The target was an M24 family metallopeptidase from a Euryarchaeota archaeon.

Target sequence: MYHMYCSDVTRTVVVGAASEEQSRMHDTVARAQAAALAKMKPGSKGKSVDAAARDLIDRTKYKGRFIHGLGHSIGLAVHDGGALNPSSDLVLRPNMVFTDEPGVYVPGFGGVRIEDDVLITKKGPRYMSTAPRGLLEL

Starting minibinder: QPLLVNIKRDKSGKIRLYMFLDGKELLVVDGKLYEIIDGKLIERPMSKELKEIVEKVIKAFRAIN

Co-folded model of the target and the binder:
Amino acid sequence: MYHMYCSDVTRTVVVGAASEEQSRMHDTVARAQAAALAKMKPGSKGKSVDAAARDLIDRTKYKGRFIHGLGHSIGLAVHDGGALNPSSDLVLRPNMVFTDEPGVYVPGFGGVRIEDDVLITKKGPRYMSTAPRGLLEL
Amino acid sequence: QPLLVNIKRDKSGKIRLYMFLDGKELLVVDGKLYEIIDGKLIERPMSKELKEIVEKVIKAFRAIN
Repeated sequence: MYHMYCSDVTRTVVVGAASEEQSRMHDTVARAQAAALAKMKPGSKGKSVDAAARDLIDRTKYKGRFIHGLGHSIGLAVHDGGALNPSSDLVLRPNMVFTDEPGVYVPGFGGVRIEDDVLITKKGPRYMSTAPRGLLEL
Repeated sequence: QPLLVNIKRDKSGKIRLYMFLDGKELLVVDGKLYEIIDGKLIERPMSKELKEIVEKVIKAFRAIN
């Protein structure tokens, strides 16, 4: 299995018509993912990418509910593996691939996570997965 | 209440569904239902209703890939 063709994808759906709170939670995570994406370019540090998502979430009612790192490396371009988390000093370089996977988890209510693989290019980040990221109502 | 479901497909193609339902944190993987208690997986029987929901969610997820 080639790592470039076998990617991690997470989506969140709702069975039923989404409540206002479920929609707000999903929108918050989607905005956090976009904020992290904007920082995923050559020269950025892993902690700066994580902070982009985490700071956005922490400015909402979901402060403290993003309880894991923003993402991790995929493939061989990052020697010794890599993490995008609050303490990561890893410097992003072209041809690296990372997951971009913010999540918000509210005890007793539920959680949202949206995850895509991102290729770092000289011109900036590119999503490698193409599935729609909106909240699908089933 | 509408049910939030997180669906992950890993690089091997395995699909995991995570949800909070009836006060429980649940994982569905490989056709089996687990309750997550203190980080441990406890297998539970899957009701007909939940099985239908799981099948609907997996079908929808595959359609948007």

Every structure and change in binding described here was predicted, not measured.

With the starting design as the baseline, V5P+R9K sharply lowered predicted affinity. Both positions lay in the binder's first strand, making backbone hydrogen bonds with target V13 and V9, and the mutant could not be placed reliably on the target. Proline lacks the backbone NH needed for strand pairing, making it the likelier culprit, though neither edit was tried alone.

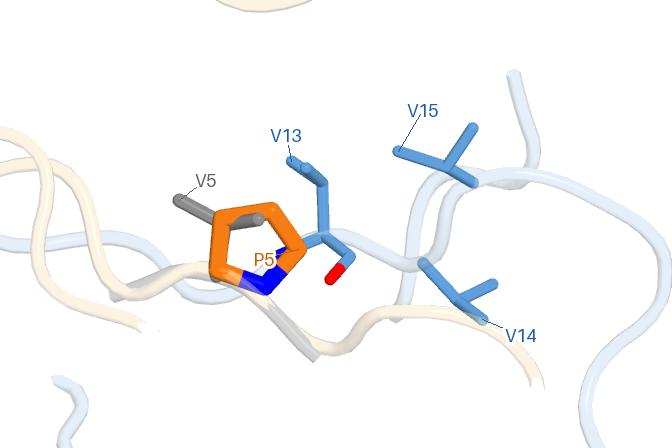
V5P beside target V13, V14 and V15, with the old side chain in gray, the new one in orange and target residues in blue. In every panel, a dashed line is a polar contact in that particular model; the description keeps to bonds found in a majority of the models.

I64F was expected to leave binding about as it was. Near the end of the binder's helix, isoleucine had only grazed the target, while phenylalanine rested against target P132 and L136. The extra packing brought no clear benefit, and the edit was dropped.

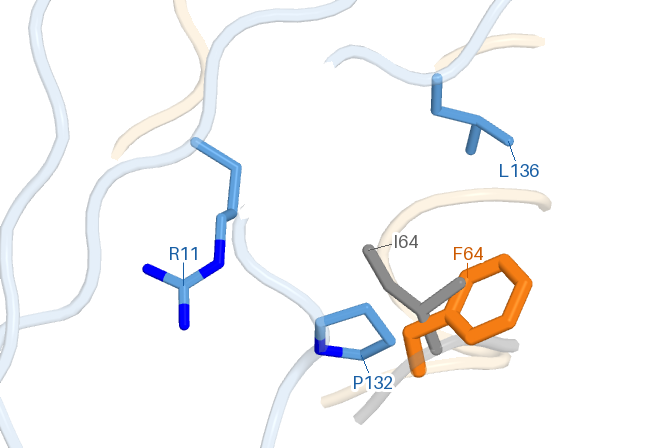
I64F near target R11, P132 and L136.

For F20L+F61Q, the modelled interface bound much as before. On the binder's second strand, position 20 traded target G108 and F109 for G110, while the helix lost F61's packing against target V9 and R11. New contacts from binder L4 and Y18 may have compensated. Neither edit was kept.

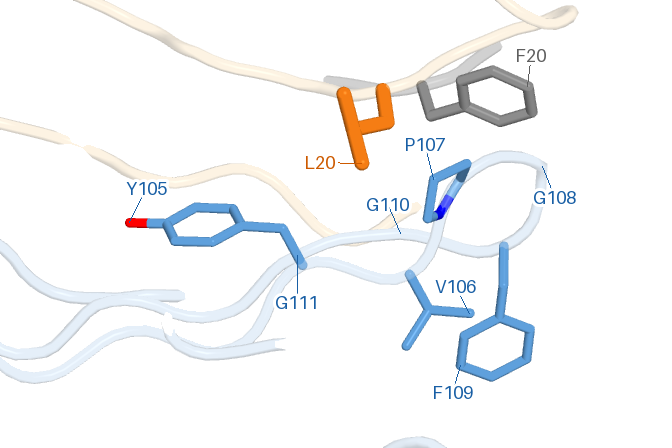
F20L alongside target residues Y105 through G111.

Swapping in P2G+I64M gave a stronger predicted binder and a new running best. Just ahead of the first strand, glycine gave up proline's packing but added a backbone hydrogen bond to target A17, and binder Q1 reached target S19, Q22 and F109. On the helix, methionine settled against target R11 and A131. A more flexible N-terminus may have helped, but the edits were not separated.

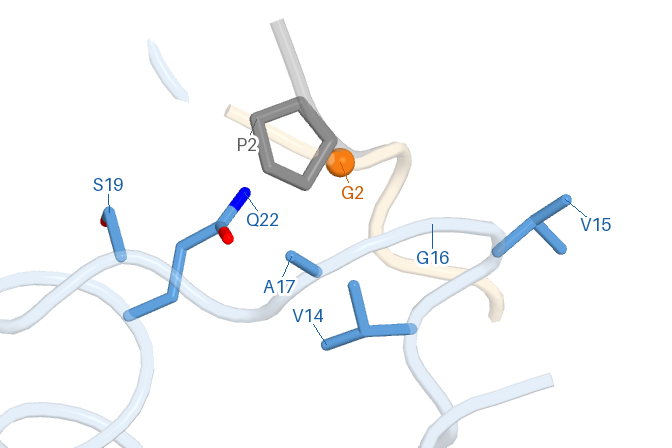
P2G with target G16, A17, S19 and Q22.

Applied to the running best, L4N+K56M strongly disfavored binding in the prediction. The first strand's L4 had nestled against target Q22, G110 and V112, whereas asparagine hardly engaged the surface. On the helix, M56 kept target L138 and added V15, though binder V57 lost target V13. Losing leucine's hydrophobic packing seemed the likelier cause.

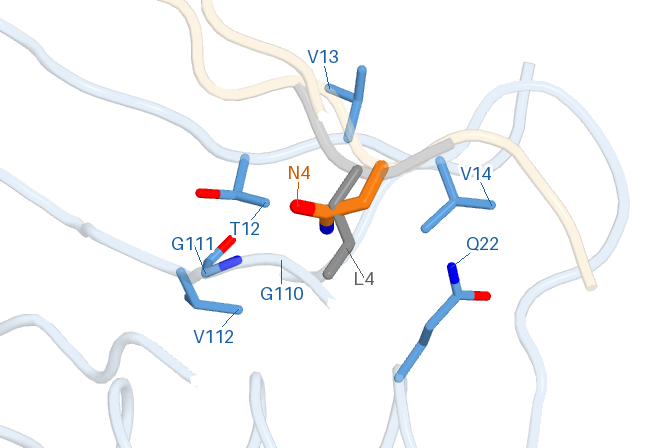
L4N among target V14, Q22, G110 and V112.

Mutant I7Q showed a loss in computed affinity. This first-strand position kept its backbone hydrogen bond to target R11 but no longer touched target V13. Glutamine is polar and less inclined to form a strand than β-branched isoleucine, and either property may have mattered.

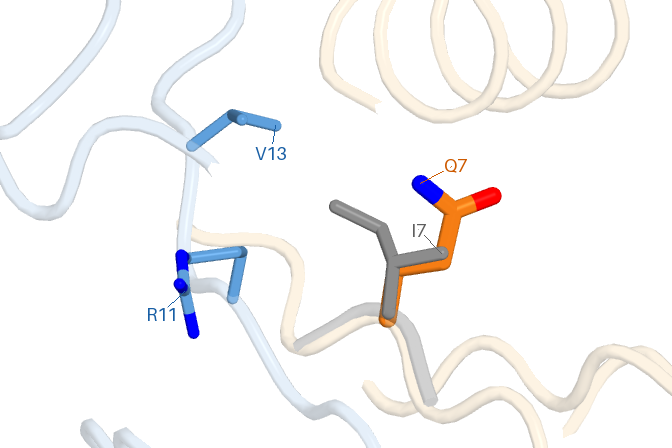
I7Q next to target R11 and V13.

Relative to the running best, G2Q+K8Y greatly lowered predicted affinity. On the first strand, tyrosine lay against target S7, T10 and R113 but gave up lysine's salt bridge to target E115. Binder Q2 still hydrogen-bonded to target A17, though no longer backbone to backbone, and binder Q1 lost its hold. Either region could have accounted for the drop.

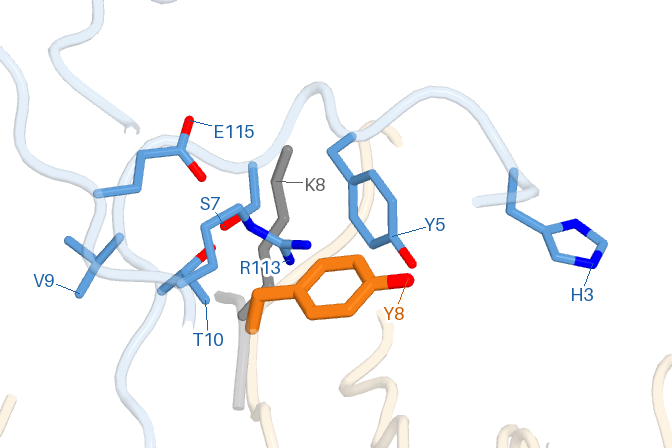
K8Y with target S7, T10, R113 and E115.

L4R was expected to weaken binding severely. Arginine touched target G111 in place of leucine's Q22, G110 and V112, and binder Q1 and M64 also lost packing. This lone edit suggested that a long, charged side chain was a poor match for the largely nonpolar patch.

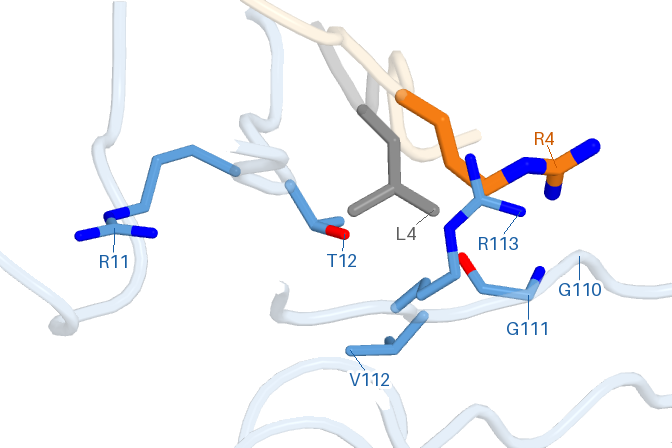
L4R near target G110, G111 and V112, with the old binder overlaid on the new pose.

With L3I, the modelled interface bound about equally well, so the running best stood. Both residues made the same first-strand backbone hydrogen bond to target V15, an interaction that needs no particular side chain. Small packing shifts elsewhere had little net effect.

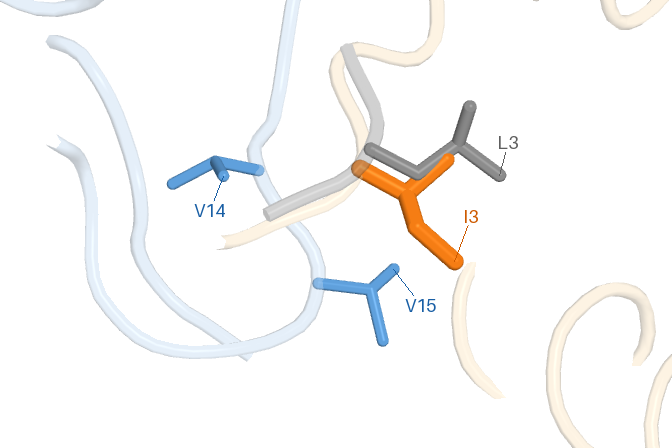
L3I beside target V14 and V15.

Swapping in L4H+N65G left a much weaker predicted binder. Histidine kept contact with target Q22 but lost G110 and V112. The binder's last residue, at position 65, only skimmed the target before and after, so the contacts pointed mainly to position 4.

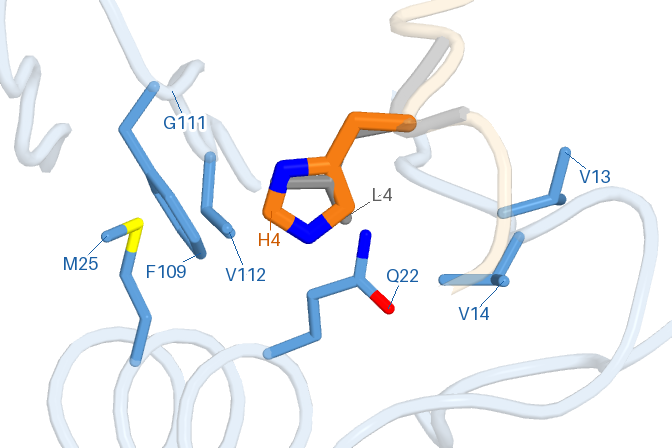
L4H among target V14, Q22, M25 and V112.

On the running best, L3W+V57L disfavored predicted binding. Tryptophan kept the strand's backbone bond to target V15 and added packing there, while position 57 on the helix shifted from target V13 to V15, retaining L138. Binder Q1 lost target S19, Q22 and F109. The two larger side chains may have crowded one spot and displaced the N-terminus.

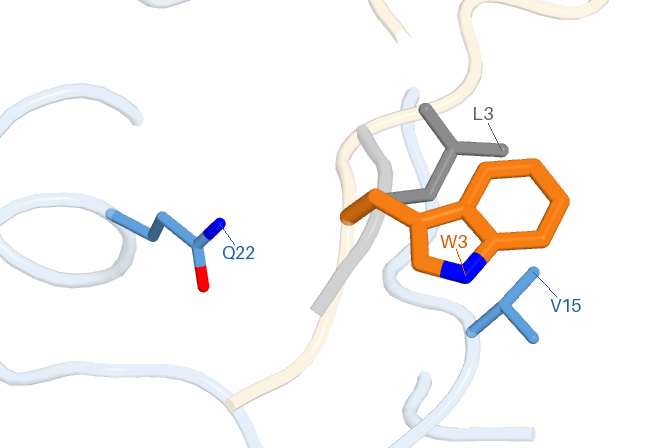
L3W with target V15 and Q22.

Mutant K56A+M64Q showed essentially no change in computed affinity and was set aside. The helix lost most of its contact with target L138 at position 56, and with target R11 and A131 at position 64. Neither side chain therefore looked essential.

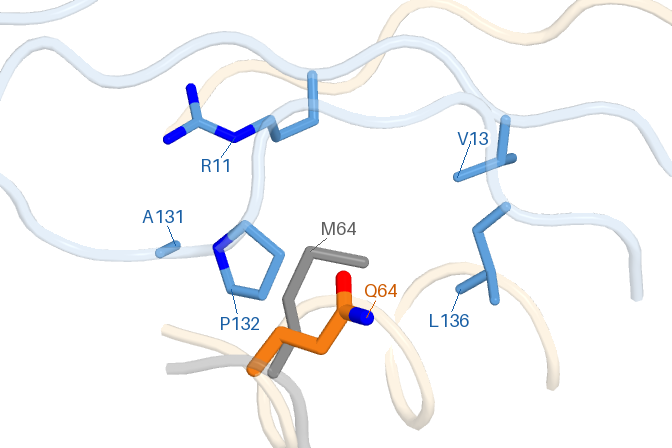
M64Q near target R11, A131, P132 and L136.

Against the running best, L3I+N65D kept predicted affinity near baseline. Isoleucine again preserved the backbone bond to target V15, and the terminal aspartate merely brushed target A131. Neither edit was carried forward.

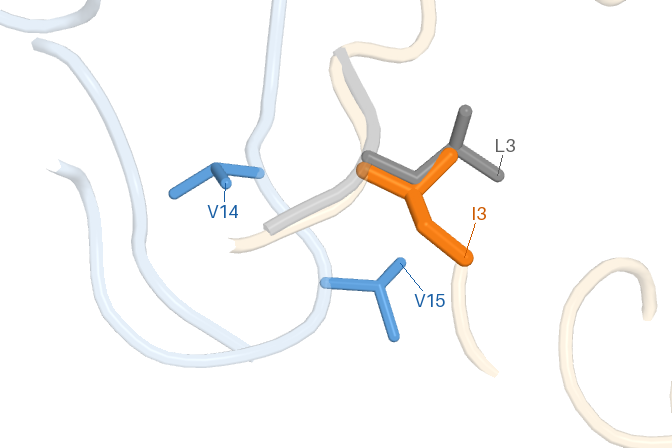
L3I against target V14 and V15.

L4H alone was expected to weaken binding. Histidine kept target Q22 and gained a hydrogen bond to the backbone of target G111, but that apparently did not repay the packing lost at G110 and V112. The drop was smaller than with L4H+N65G, a difference the contacts did not clearly explain.

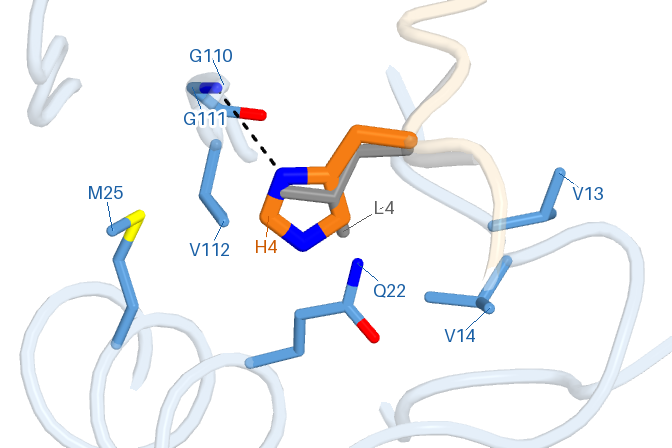
L4H with target Q22, G110, G111 and V112.

For I7V+K11R, the modelled interface bound better, and this mutant became the running best. Valine kept the backbone bond to target R11 and lost the V13 contact, as glutamine had, but remained hydrophobic and β-branched. In the loop after the strand, lysine had scarcely reached the target; arginine lay along target C6, S7, D8 and I74, its backbone hydrogen-bonding to D8. The gain could not be assigned to either edit alone.

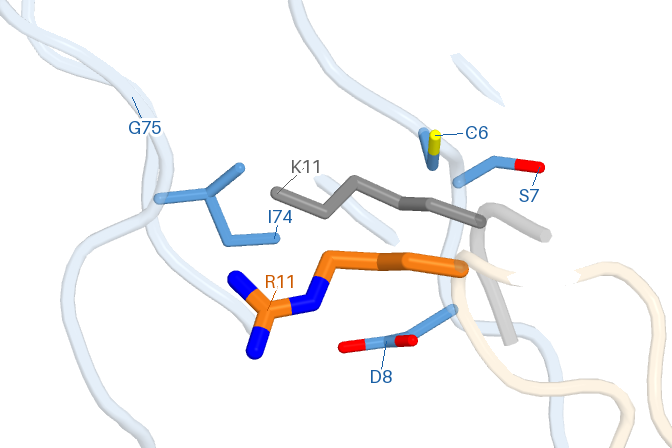
K11R beside target C6, S7, D8 and I74.

With R11Q+N65Y swapped in, the binder was predicted to bind much like the running best, which stayed. Glutamine lost arginine's packing against target C6, D8 and I74, but touched target S7 and made backbone hydrogen bonds to S7 and D8. The terminal tyrosine only grazed target V9. Arginine's broader reach thus appeared dispensable.

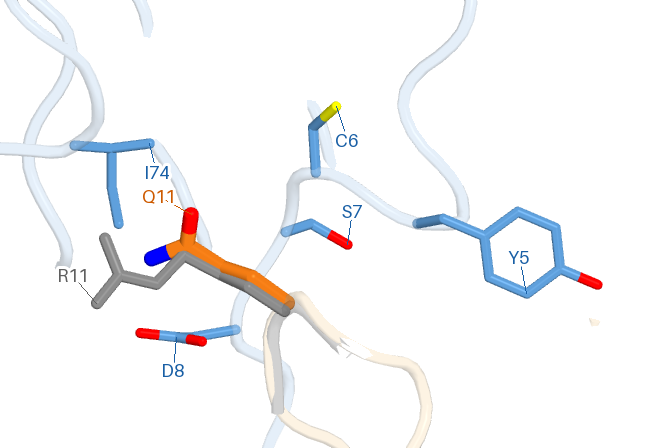
Binder edit R11Q near target C6, S7, D8 and I74.

Applied to the running best, N6I favored predicted binding and was carried forward. In the middle of the first strand, asparagine had hydrogen-bonded to target T12 and the backbone of G111. Isoleucine instead packed against target Y105, G111, V112 and R113. A strand-friendly hydrophobic side chain seemed to be worth more here than those polar bonds.

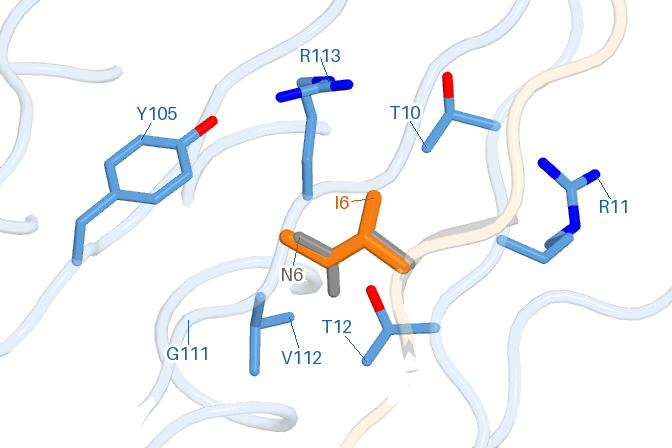
N6I among target T12, Y105, G111, V112 and R113.

Mutant R11H showed no real change in computed affinity and was not kept. Histidine retained packing with target C6 and the backbone hydrogen bond to target D8. It lost arginine's other contacts, including a salt bridge to D8 seen in the running best, again suggesting that they added little.

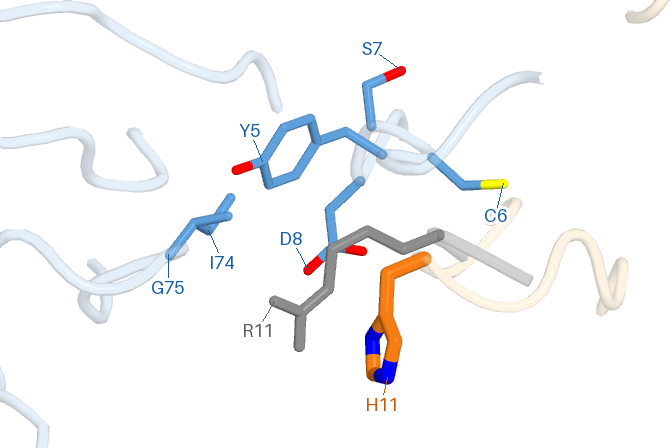
Binder edit R11H with target C6, S7, D8 and I74.

Compared with the running best, D10N+N65E left predicted affinity about level. Position 10, at the end of the first strand, stayed on the fringe of target S7 and D8. The terminal glutamate reached target M4 to no evident benefit, and neither edit was kept.

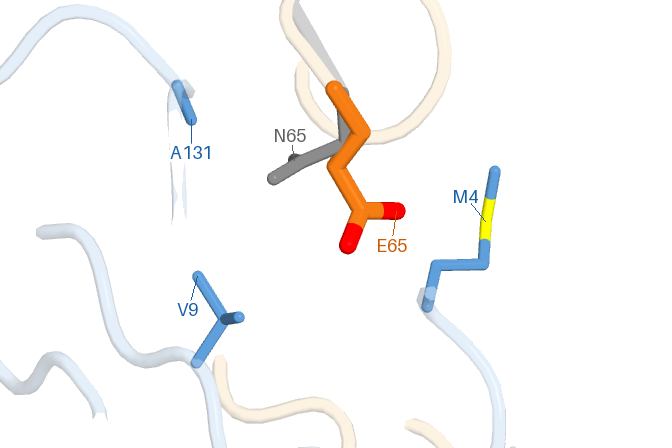
N65E near target M4, V9 and A131.

The best design overall carried P2G+N6I+I7V+K11R+I64M. It was predicted to bind far better than the start, with a confidently modelled interface.

Final sequence: QGLLVIVKRDRSGKIRLYMFLDGKELLVVDGKLYEIIDGKLIERPMSKELKEIVEKVIKAFRAMN

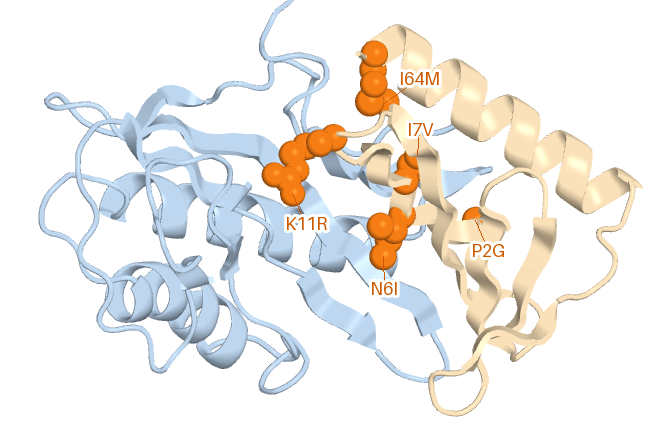
The final complex, with the target in pale blue, the binder in pale orange and side chains that differ from the start as orange spheres.

The predictions favored a binder built around strand pairing, with the backbones of binder positions 3, 5, 7 and 9 bonded to target V15, V13, R11 and V9. The clearest side-chain preferences were hydrophobic: leucine at position 4, against target Q22 and V112, and isoleucine at position 6, against target Y105 and G111 through R113. Position 7 suited a β-branched hydrophobic residue. Glycine at position 2 and lysine at position 8, facing target E115, also looked favorable, though that evidence came only from paired edits.

Binder position 11 accepted arginine, glutamine or histidine, all of which kept a backbone bond to target D8. The helix covered target V13, V15 and L138, while binder positions 56, 64 and 65 tolerated varied side chains. The predictions argued against polar or charged residues at position 4 and glutamine at position 7. Less directly, they also disfavored proline within the pairing strand, loss of the salt bridge to target E115, and added bulk at positions 3 and 57 together.